The target is a protein with a thioredoxin-like fold domain, from a bacterium of the Betaproteobacteria.

Target sequence: MSKQSQPQQQQQQSQTRAAQTSIPKLDVLEKQLERTAKQKRPLVLLVTMPGCAWCDLVKQDYLQHLARDQDKEGVFVFETIQGGVELQRYRITMVPTVLFLGPQGEIAERLIGYGSRDFYGAYLNERIANAKKKLI

Its site is made mostly of loops, notably R91 to P96 and E109 to S116, bordered by the helical residues W54, Y123 and R127. The starting binder, an 89-residue miniprotein, lays its first helix and a loop near its C-terminus against this surface.

Starting binder: PESEEEREFREDVRRDFRQMIRHLREQAARRSPDSREKLDEIEREMDEVLSDPEGVAELAKGSDLYEVIRAKFERHGFPQSGFVLVPPQ

In silico complex, binder last:
């Protein structure tokens, strides 16, 4: 009877599945804003709606990877569905929208939509850098 | 007459549209040769729509404002913009 050695296939399937689902949902906005001040780490908040294909794409292409790497990248990453009372003050008109938040509100310019796969990463990195500067 | 909520929505859409246009301009050298002129035209057309409170109020009653924005990008040859409008709050 041959020795079973299939842990690599199970590991690859688990790692692929985990990477595809890895943005935590926002629970309490004010709690996460307090963490930004304490740890000097901006909150990167992805705002979506059900059925938004562009939201799914930006999440798959960029935001889930940022969430996986958030400690290394020096950010907190969450997602939330538009419509909550805590989001009204940000006056969201379009999804996807990415907010860059600190204890006093938006500390870098938000990102609107997902218009270019090739350029989005540079805009995202620029906003994160600007947000970190505001927290120093 | 435009309500305060309708005016705020119009202003918010204008803010967000300006970012989209600015980013497309930054990318324009890597697109078609006449992209800059086309983006100027889109911006003028959208400023006209967004400056008219009665026009925006009529469009915002349904999904028509979404289609107007999308049609202007498509008419001028830009790829599908990657957004979904949120209804006014």
């Amino acid at each position: 009877m041959s020795k079973q050695s299939q842990p690599q296939q199970q590991q690859q399937q688990s790692q692929t599945r985990a990477a595809q689902t890895s943005i935590p949902k926002l629970d309490v906005l004010e709690k996460q804003l307090e963490r930004t001040a304490k740890q000097k780490r901006p909150l990167v908040l992805l705002v979506t709606m059900p059925g938004c294909a562009w939201c799914d794409l930006v999440k798959q292409d960029y935001l889930q990877h940022l969430a996986r790497d958030q400690d290394k990248e020096g950010v907190f990453v969450f997602e939330t569905i538009q419509g909550g009372v805590e989001l009204q003050r940000y006056r969201i008109t379009m999804v996807p929208t990415v907010l860059f938040l600190g204890p006093q509100g938006e500390i870098a310019e938000r990102l609107i939509g997902y218009g270019s796969r090739d350029f989005y990463g540079a805009y995202l990195n620029e906003r994160i850098a600007n947000a970190k500067k505001k927290l120093i | 007459p435009e309500s305060e909520e309708e005016r705020e929505f119009r202003e918010d859409v204008r803010r967000d549209f300006r970012q989209m246009i600015r980013h497309l301009r930054e990318q324009a050298a890597r697109r078609s040769p006449d992209s800059r002129e086309k983006l100027d035209e889109i911006e003028r057309e959208m400023d006209e729509v967004l400056s008219d409170p009665e026009g925006v109020a009529e469009l915002a009653k349904g999904s028509d404002l979404y289609e107007v924005i999308r049609a202007k990008f498509e008419r001028h040859g830009f790829p599908q913009s990657g957004f979904v409008l949120v209804p006014p709050q």

All structures and changes in binding described here are computed, and none is measured. Each candidate is made from the current lead, the best design so far, and compared with it.

## Candidate 1: D12L, Q27N and Y66A

In the binder's first helix, D12 forms a salt bridge with target R91, and Q27 rests against target F119. Y66, in the fourth helix, has no lasting target contact. The candidate is predicted to bind more tightly and becomes the current lead. L12 lies against target R91 and T93, while binder E8 takes over the salt bridge. N27 keeps the F119 contact and adds a hydrogen bond to target Y123. Either gain may help, but no single substitution can be credited.

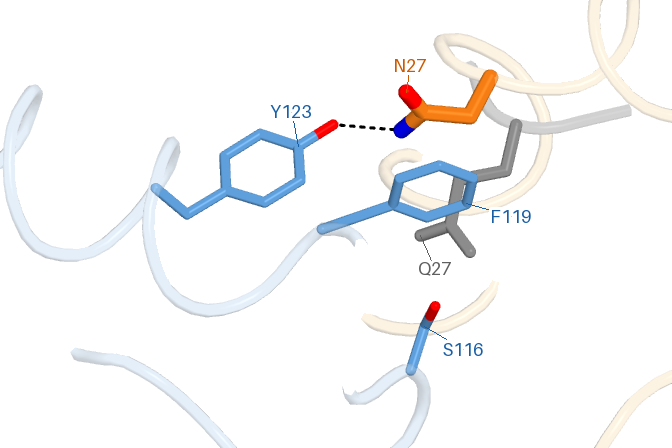
Q27N beside target S116, F119 and Y123, with the old side chain gray, the new one orange and target residues blue. Throughout, dashed lines are the polar contacts of just the one model drawn; a bond that most other predictions lack is treated as absent in the text.

## Candidate 2: V84Q

V84, in the binder's loop, touches target C52 and pairs its backbone with target V95. With glutamine, predicted binding is unchanged. Both interactions survive, probably because backbone hydrogen bonds depend little on the side chain.

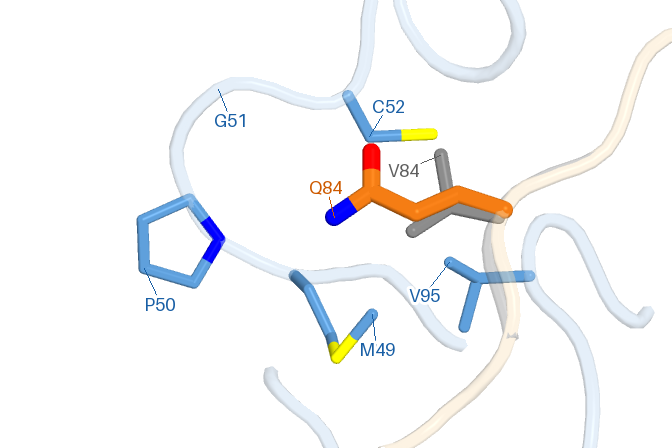
V84Q with target M49, C52 and V95.

## Candidate 3: L85Y

The neighboring L85 sits against target M94. The tyrosine variant is predicted to bind more weakly. Y85 only grazes target T93 and M94, and binder V86 loses contact with target I92. The bulky ring may disturb how the loop settles.

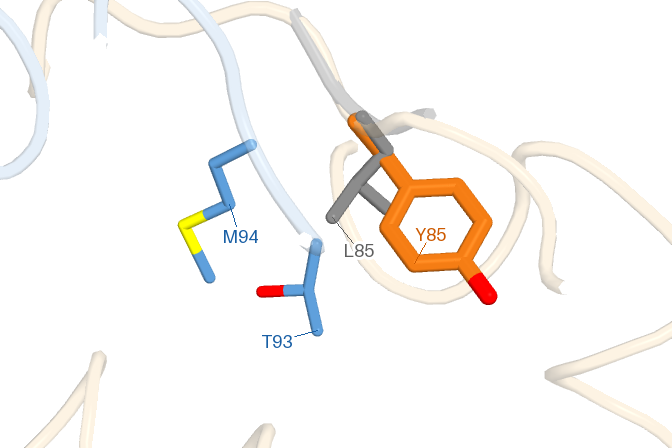
L85Y with target T93 and M94.

## Candidate 4: D16M

D16, in the first helix, hydrogen-bonds to target T93 and lies against M94 and I112. Predicted binding is greatly reduced, and the variant cannot be placed reliably on the target. Methionine cannot reproduce the carboxylate's hydrogen bond and is longer, so it plausibly removes an anchor and crowds the site.

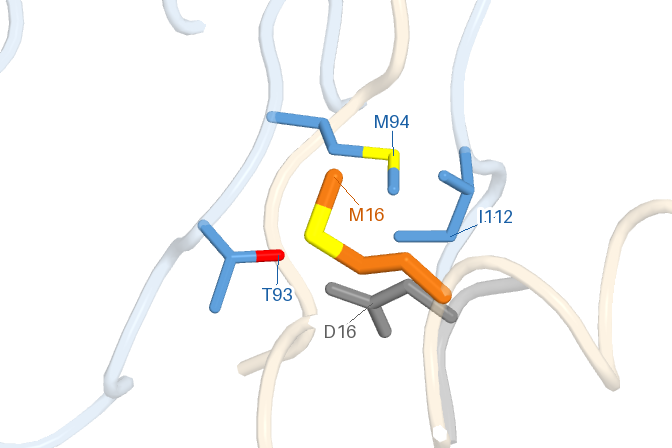
D16M overlaid on the current lead's pose, with target T93, M94 and I112.

## Candidate 5: Q89S

Q89 ends the binder chain and makes no persistent target contact. Serine leaves predicted binding about the same. It too stays unengaged, as might be expected of a free terminus.

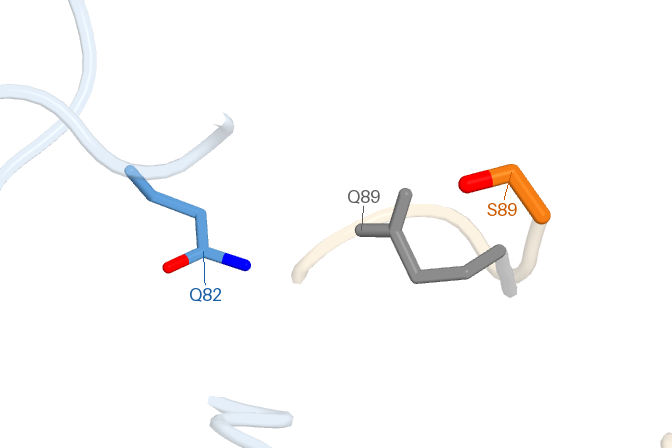
Q89S near target Q82.

## Candidate 6: R15V

R15, in the first helix, holds its positive charge close to target R110. Predicted binding is essentially unchanged. Valine removes that like-charge pairing but makes no stable contact. In the loop, binder S81 gains a hydrogen bond to target G115 while binder Q80 leaves target W54. The repulsion seems to cost little.

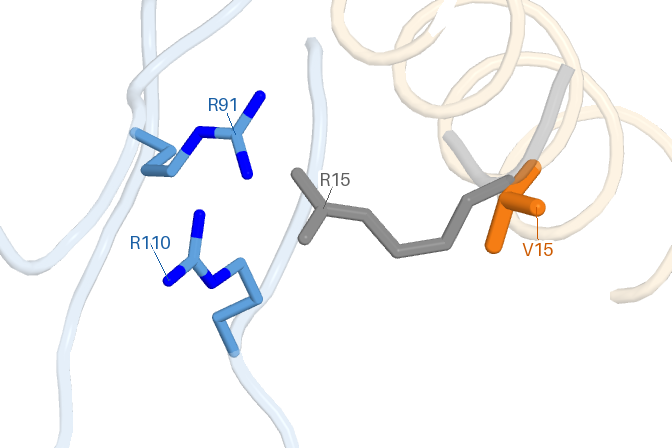
R15V with target R91 and R110.

## Candidate 7: L85S

Here L85, which lies against target M94, becomes a small polar residue. The prediction shows no real change in binding. S85 merely brushes target M49, T93 and M94, and binder L65 now contacts M94, perhaps compensating. Taken with L85Y, this suggests that the position tolerates lost bulk better than an added ring.

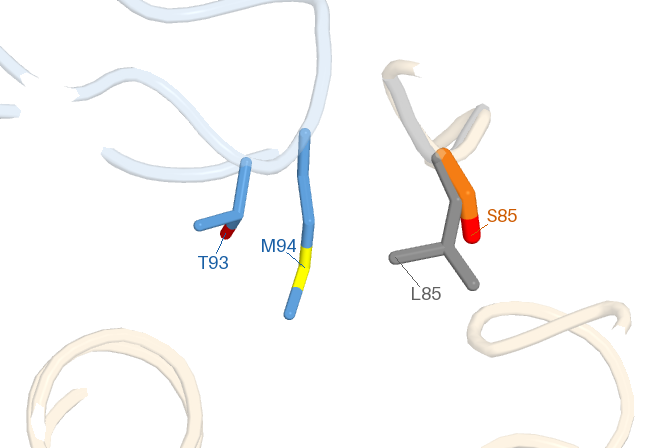
L85S with target T93 and M94.

## Candidate 8: G82Y

Binder G82 makes a backbone hydrogen bond with target Y114. With tyrosine here, predicted binding is reduced. The bond persists and Y82 meets target W54, Y114 and G115, but binder Q80 loses W54 and binder V86 loses target I92. Glycine may allow a loop shape that tyrosine strains, outweighing the added contacts.

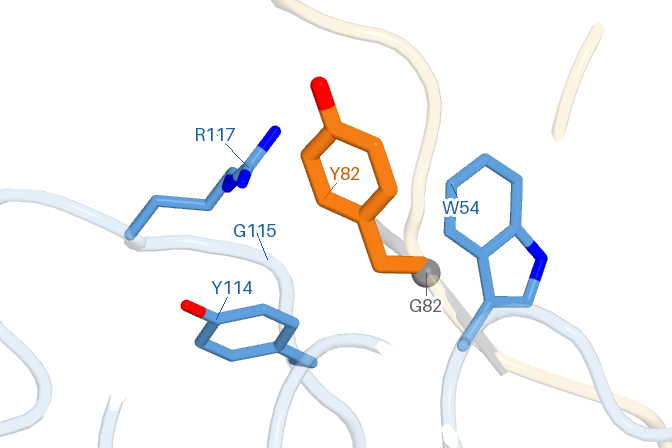
G82Y with target W54, Y114 and G115.

## Candidate 9: F83V

F83, also in the loop, leans on target M94. The valine variant is predicted to bind about as well as the current lead. V83 still reaches M94, so a smaller hydrophobic side chain apparently suffices.

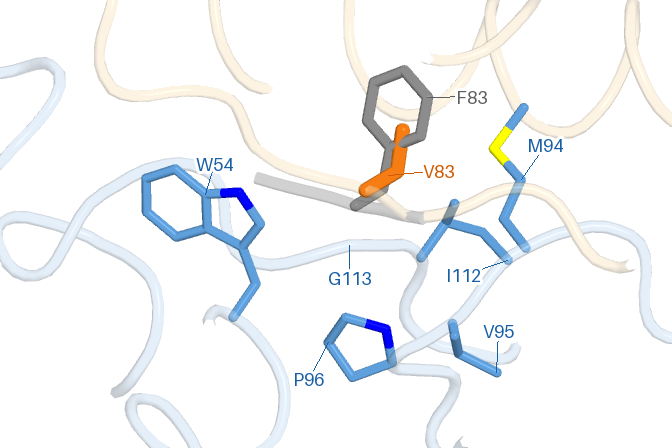
F83V with target W54, M94, P96 and I112.

## Candidate 10: V86I

V86 nestles among target M49, Q82, I92, T93 and M94, and its backbone hydrogen-bonds to T93. Predicted binding holds steady. Isoleucine preserves all of this and also reaches target V95. There seems to be room for its extra carbon, but little reward.

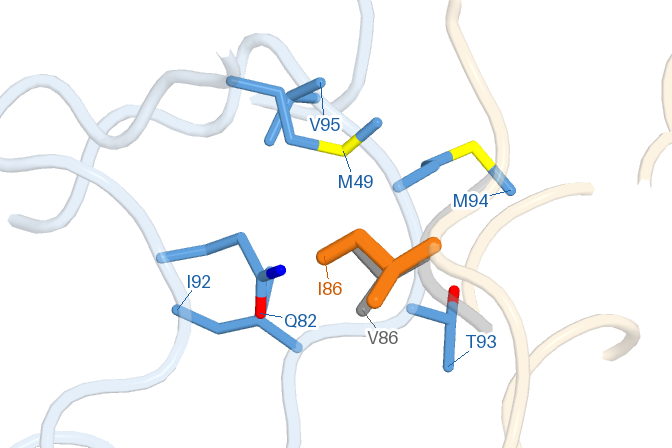
V86I among target M49, Q82 and I92 to V95.

## Candidate 11: E8D, F17K and R31K

All three substitutions fall in the first helix. E8 forms the salt bridge with target R91, F17 grazes target M94, and R31 brushes target S116 and F119. This candidate is predicted to bind more weakly. D8 keeps the bridge, K17 lies against M94, and K31 just reaches target D118. Placing a charge beside hydrophobic M94 is a plausible cost, though the substitutions are not tested separately.

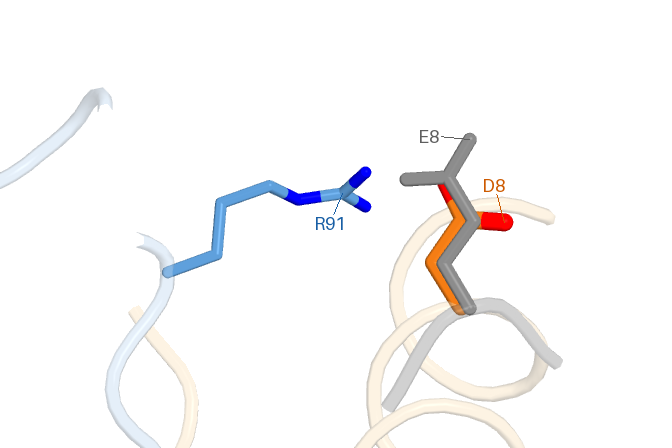
E8D with target R91.

## Candidate 12: L12A, R31L and Q80E

In the first helix, L12 contacts target R91 and T93, and R31 skims target S116 and F119. In the loop, Q80 rests on target W54. Together, the substitutions leave predicted binding unchanged. A12 and L31 make only glancing contacts, E80 stays on W54, and binder S81 gains a backbone hydrogen bond with target G115. Leucine at position 12 may be dispensable, or gains and losses may cancel.

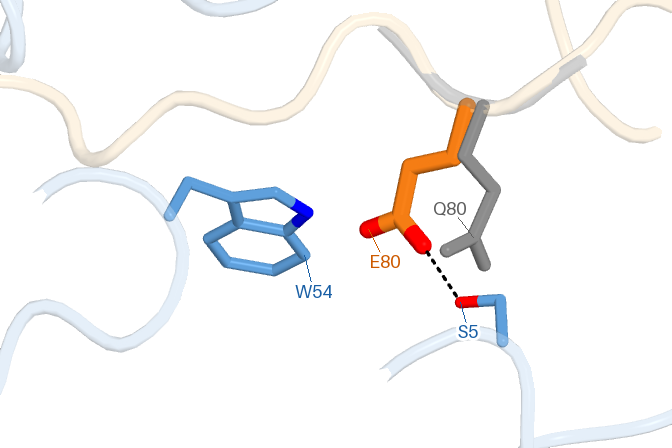
Q80E with target S5 and W54.

## Candidate 13: V13L

V13, in the first helix, sits against target T93. Predicted binding is improved, and this candidate becomes the current lead. L13 touches the same residue, while binder D16 loses contact with target M94 and binder Q80 with target W54. The contacts do not explain the gain, although leucine generally favors helices more than valine does.

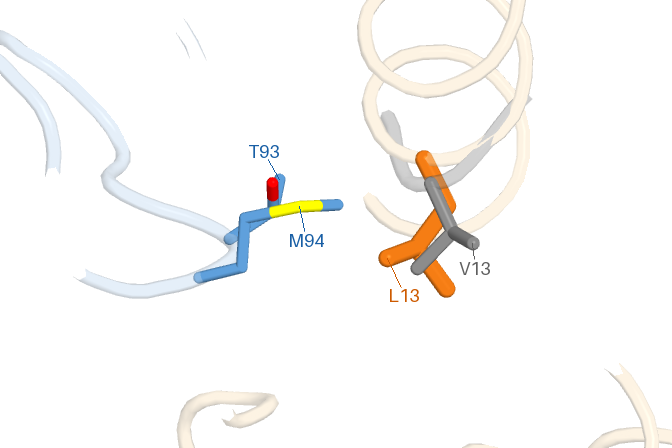
V13L with target T93 and M94.

## Candidate 14: E26P

E26, further along that helix, hydrogen-bonds to target Y123. The proline variant is predicted to bind more weakly. P26 contacts target F119, but both position 26 and binder N27 lose their hydrogen bonds to Y123, even as the backbone of binder H23 gains one. Proline lacks a backbone NH and probably distorts the helix as well.

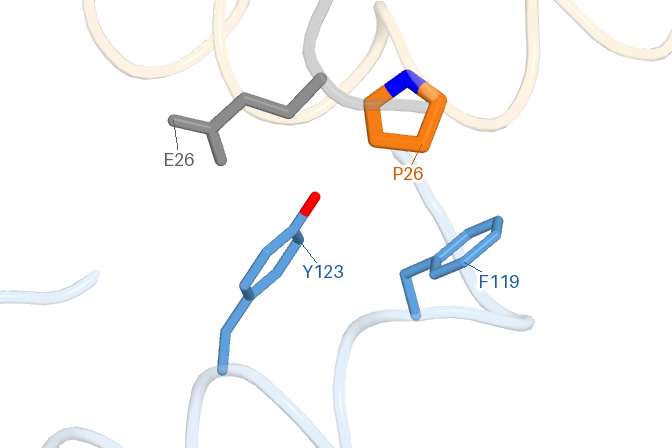
E26P with target F119 and Y123.

## Candidate 15: R30Q

R30, a helical turn further on, has no steady target contact in the current lead. Glutamine makes no appreciable difference to predicted binding. Q30 does reach target F119, but contact at this edge of the site appears to add little.

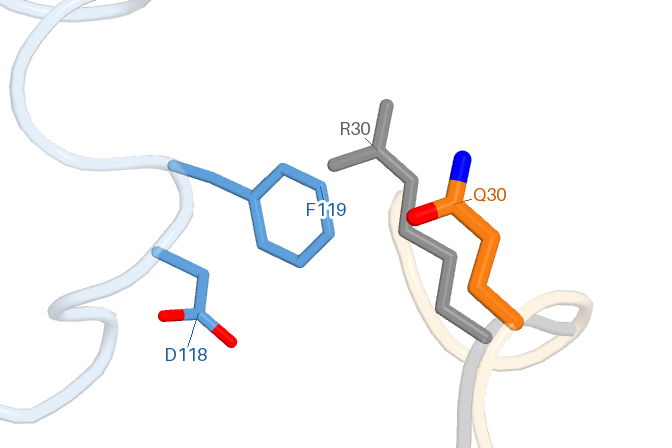
R30Q with target D118 and F119.

## Candidate 16: S81V

S81, in the binder's loop, has no lasting target contact in the current lead. The valine variant is predicted to bind more tightly and is carried forward. V81 only lightly touches target W54, Y114 and G115, too little to explain the result clearly. Its branched side chain may favor an extended loop.

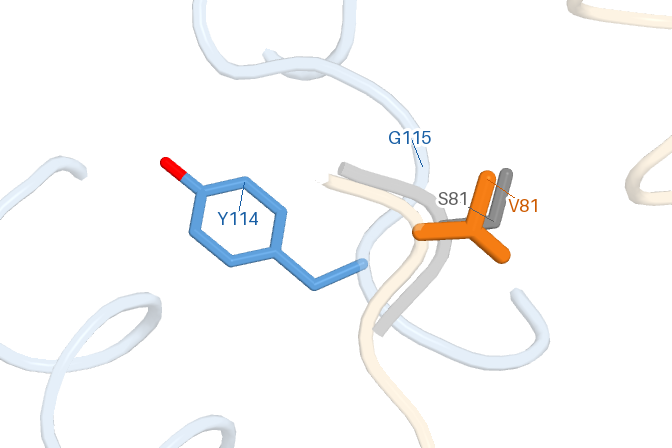
S81V with target Y114 and G115.

## The resulting design

Candidate 16 is the best overall. It carries D12L, V13L, Q27N, Y66A and S81V, has a confidently modelled interface, and is predicted to bind much more tightly than the starting design.

Final binder: PESEEEREFRELLRRDFRQMIRHLRENAARRSPDSREKLDEIEREMDEVLSDPEGVAELAKGSDLAEVIRAKFERHGFPQVGFVLVPPQ

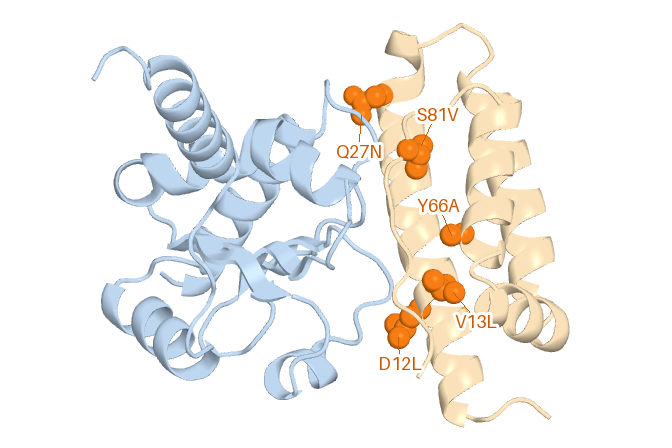
The final complex, with the target pale blue, the binder pale orange and side chains that differ from the start as orange spheres.

## What this target wants

The predictions favor an unbroken helix with aspartate at binder position 16, hydrogen-bonded to target T93, and leucine at 13 beside it. Polar residues line the rest of the helical contact: binder E8 pairs with target R91, binder Q19 and R22 with target E109, and binder E26 and N27 with target Y123. Several of these are not tested individually.

The binder's loop attaches through its backbone, with positions 82, 84 and 86 bonding to target Y114, V95 and T93. The predictions favor valine at 81 and glycine at 82. They accept phenylalanine or valine at 83, valine or glutamine at 84, leucine or serine at 85, and valine or isoleucine at 86.

They disfavor methionine at 16, proline at 26, tyrosine at 82 or 85 and, less certainly, lysine at 17. Added contacts alone do not reliably improve predicted binding, so the shape of the helix and loop appears worth preserving.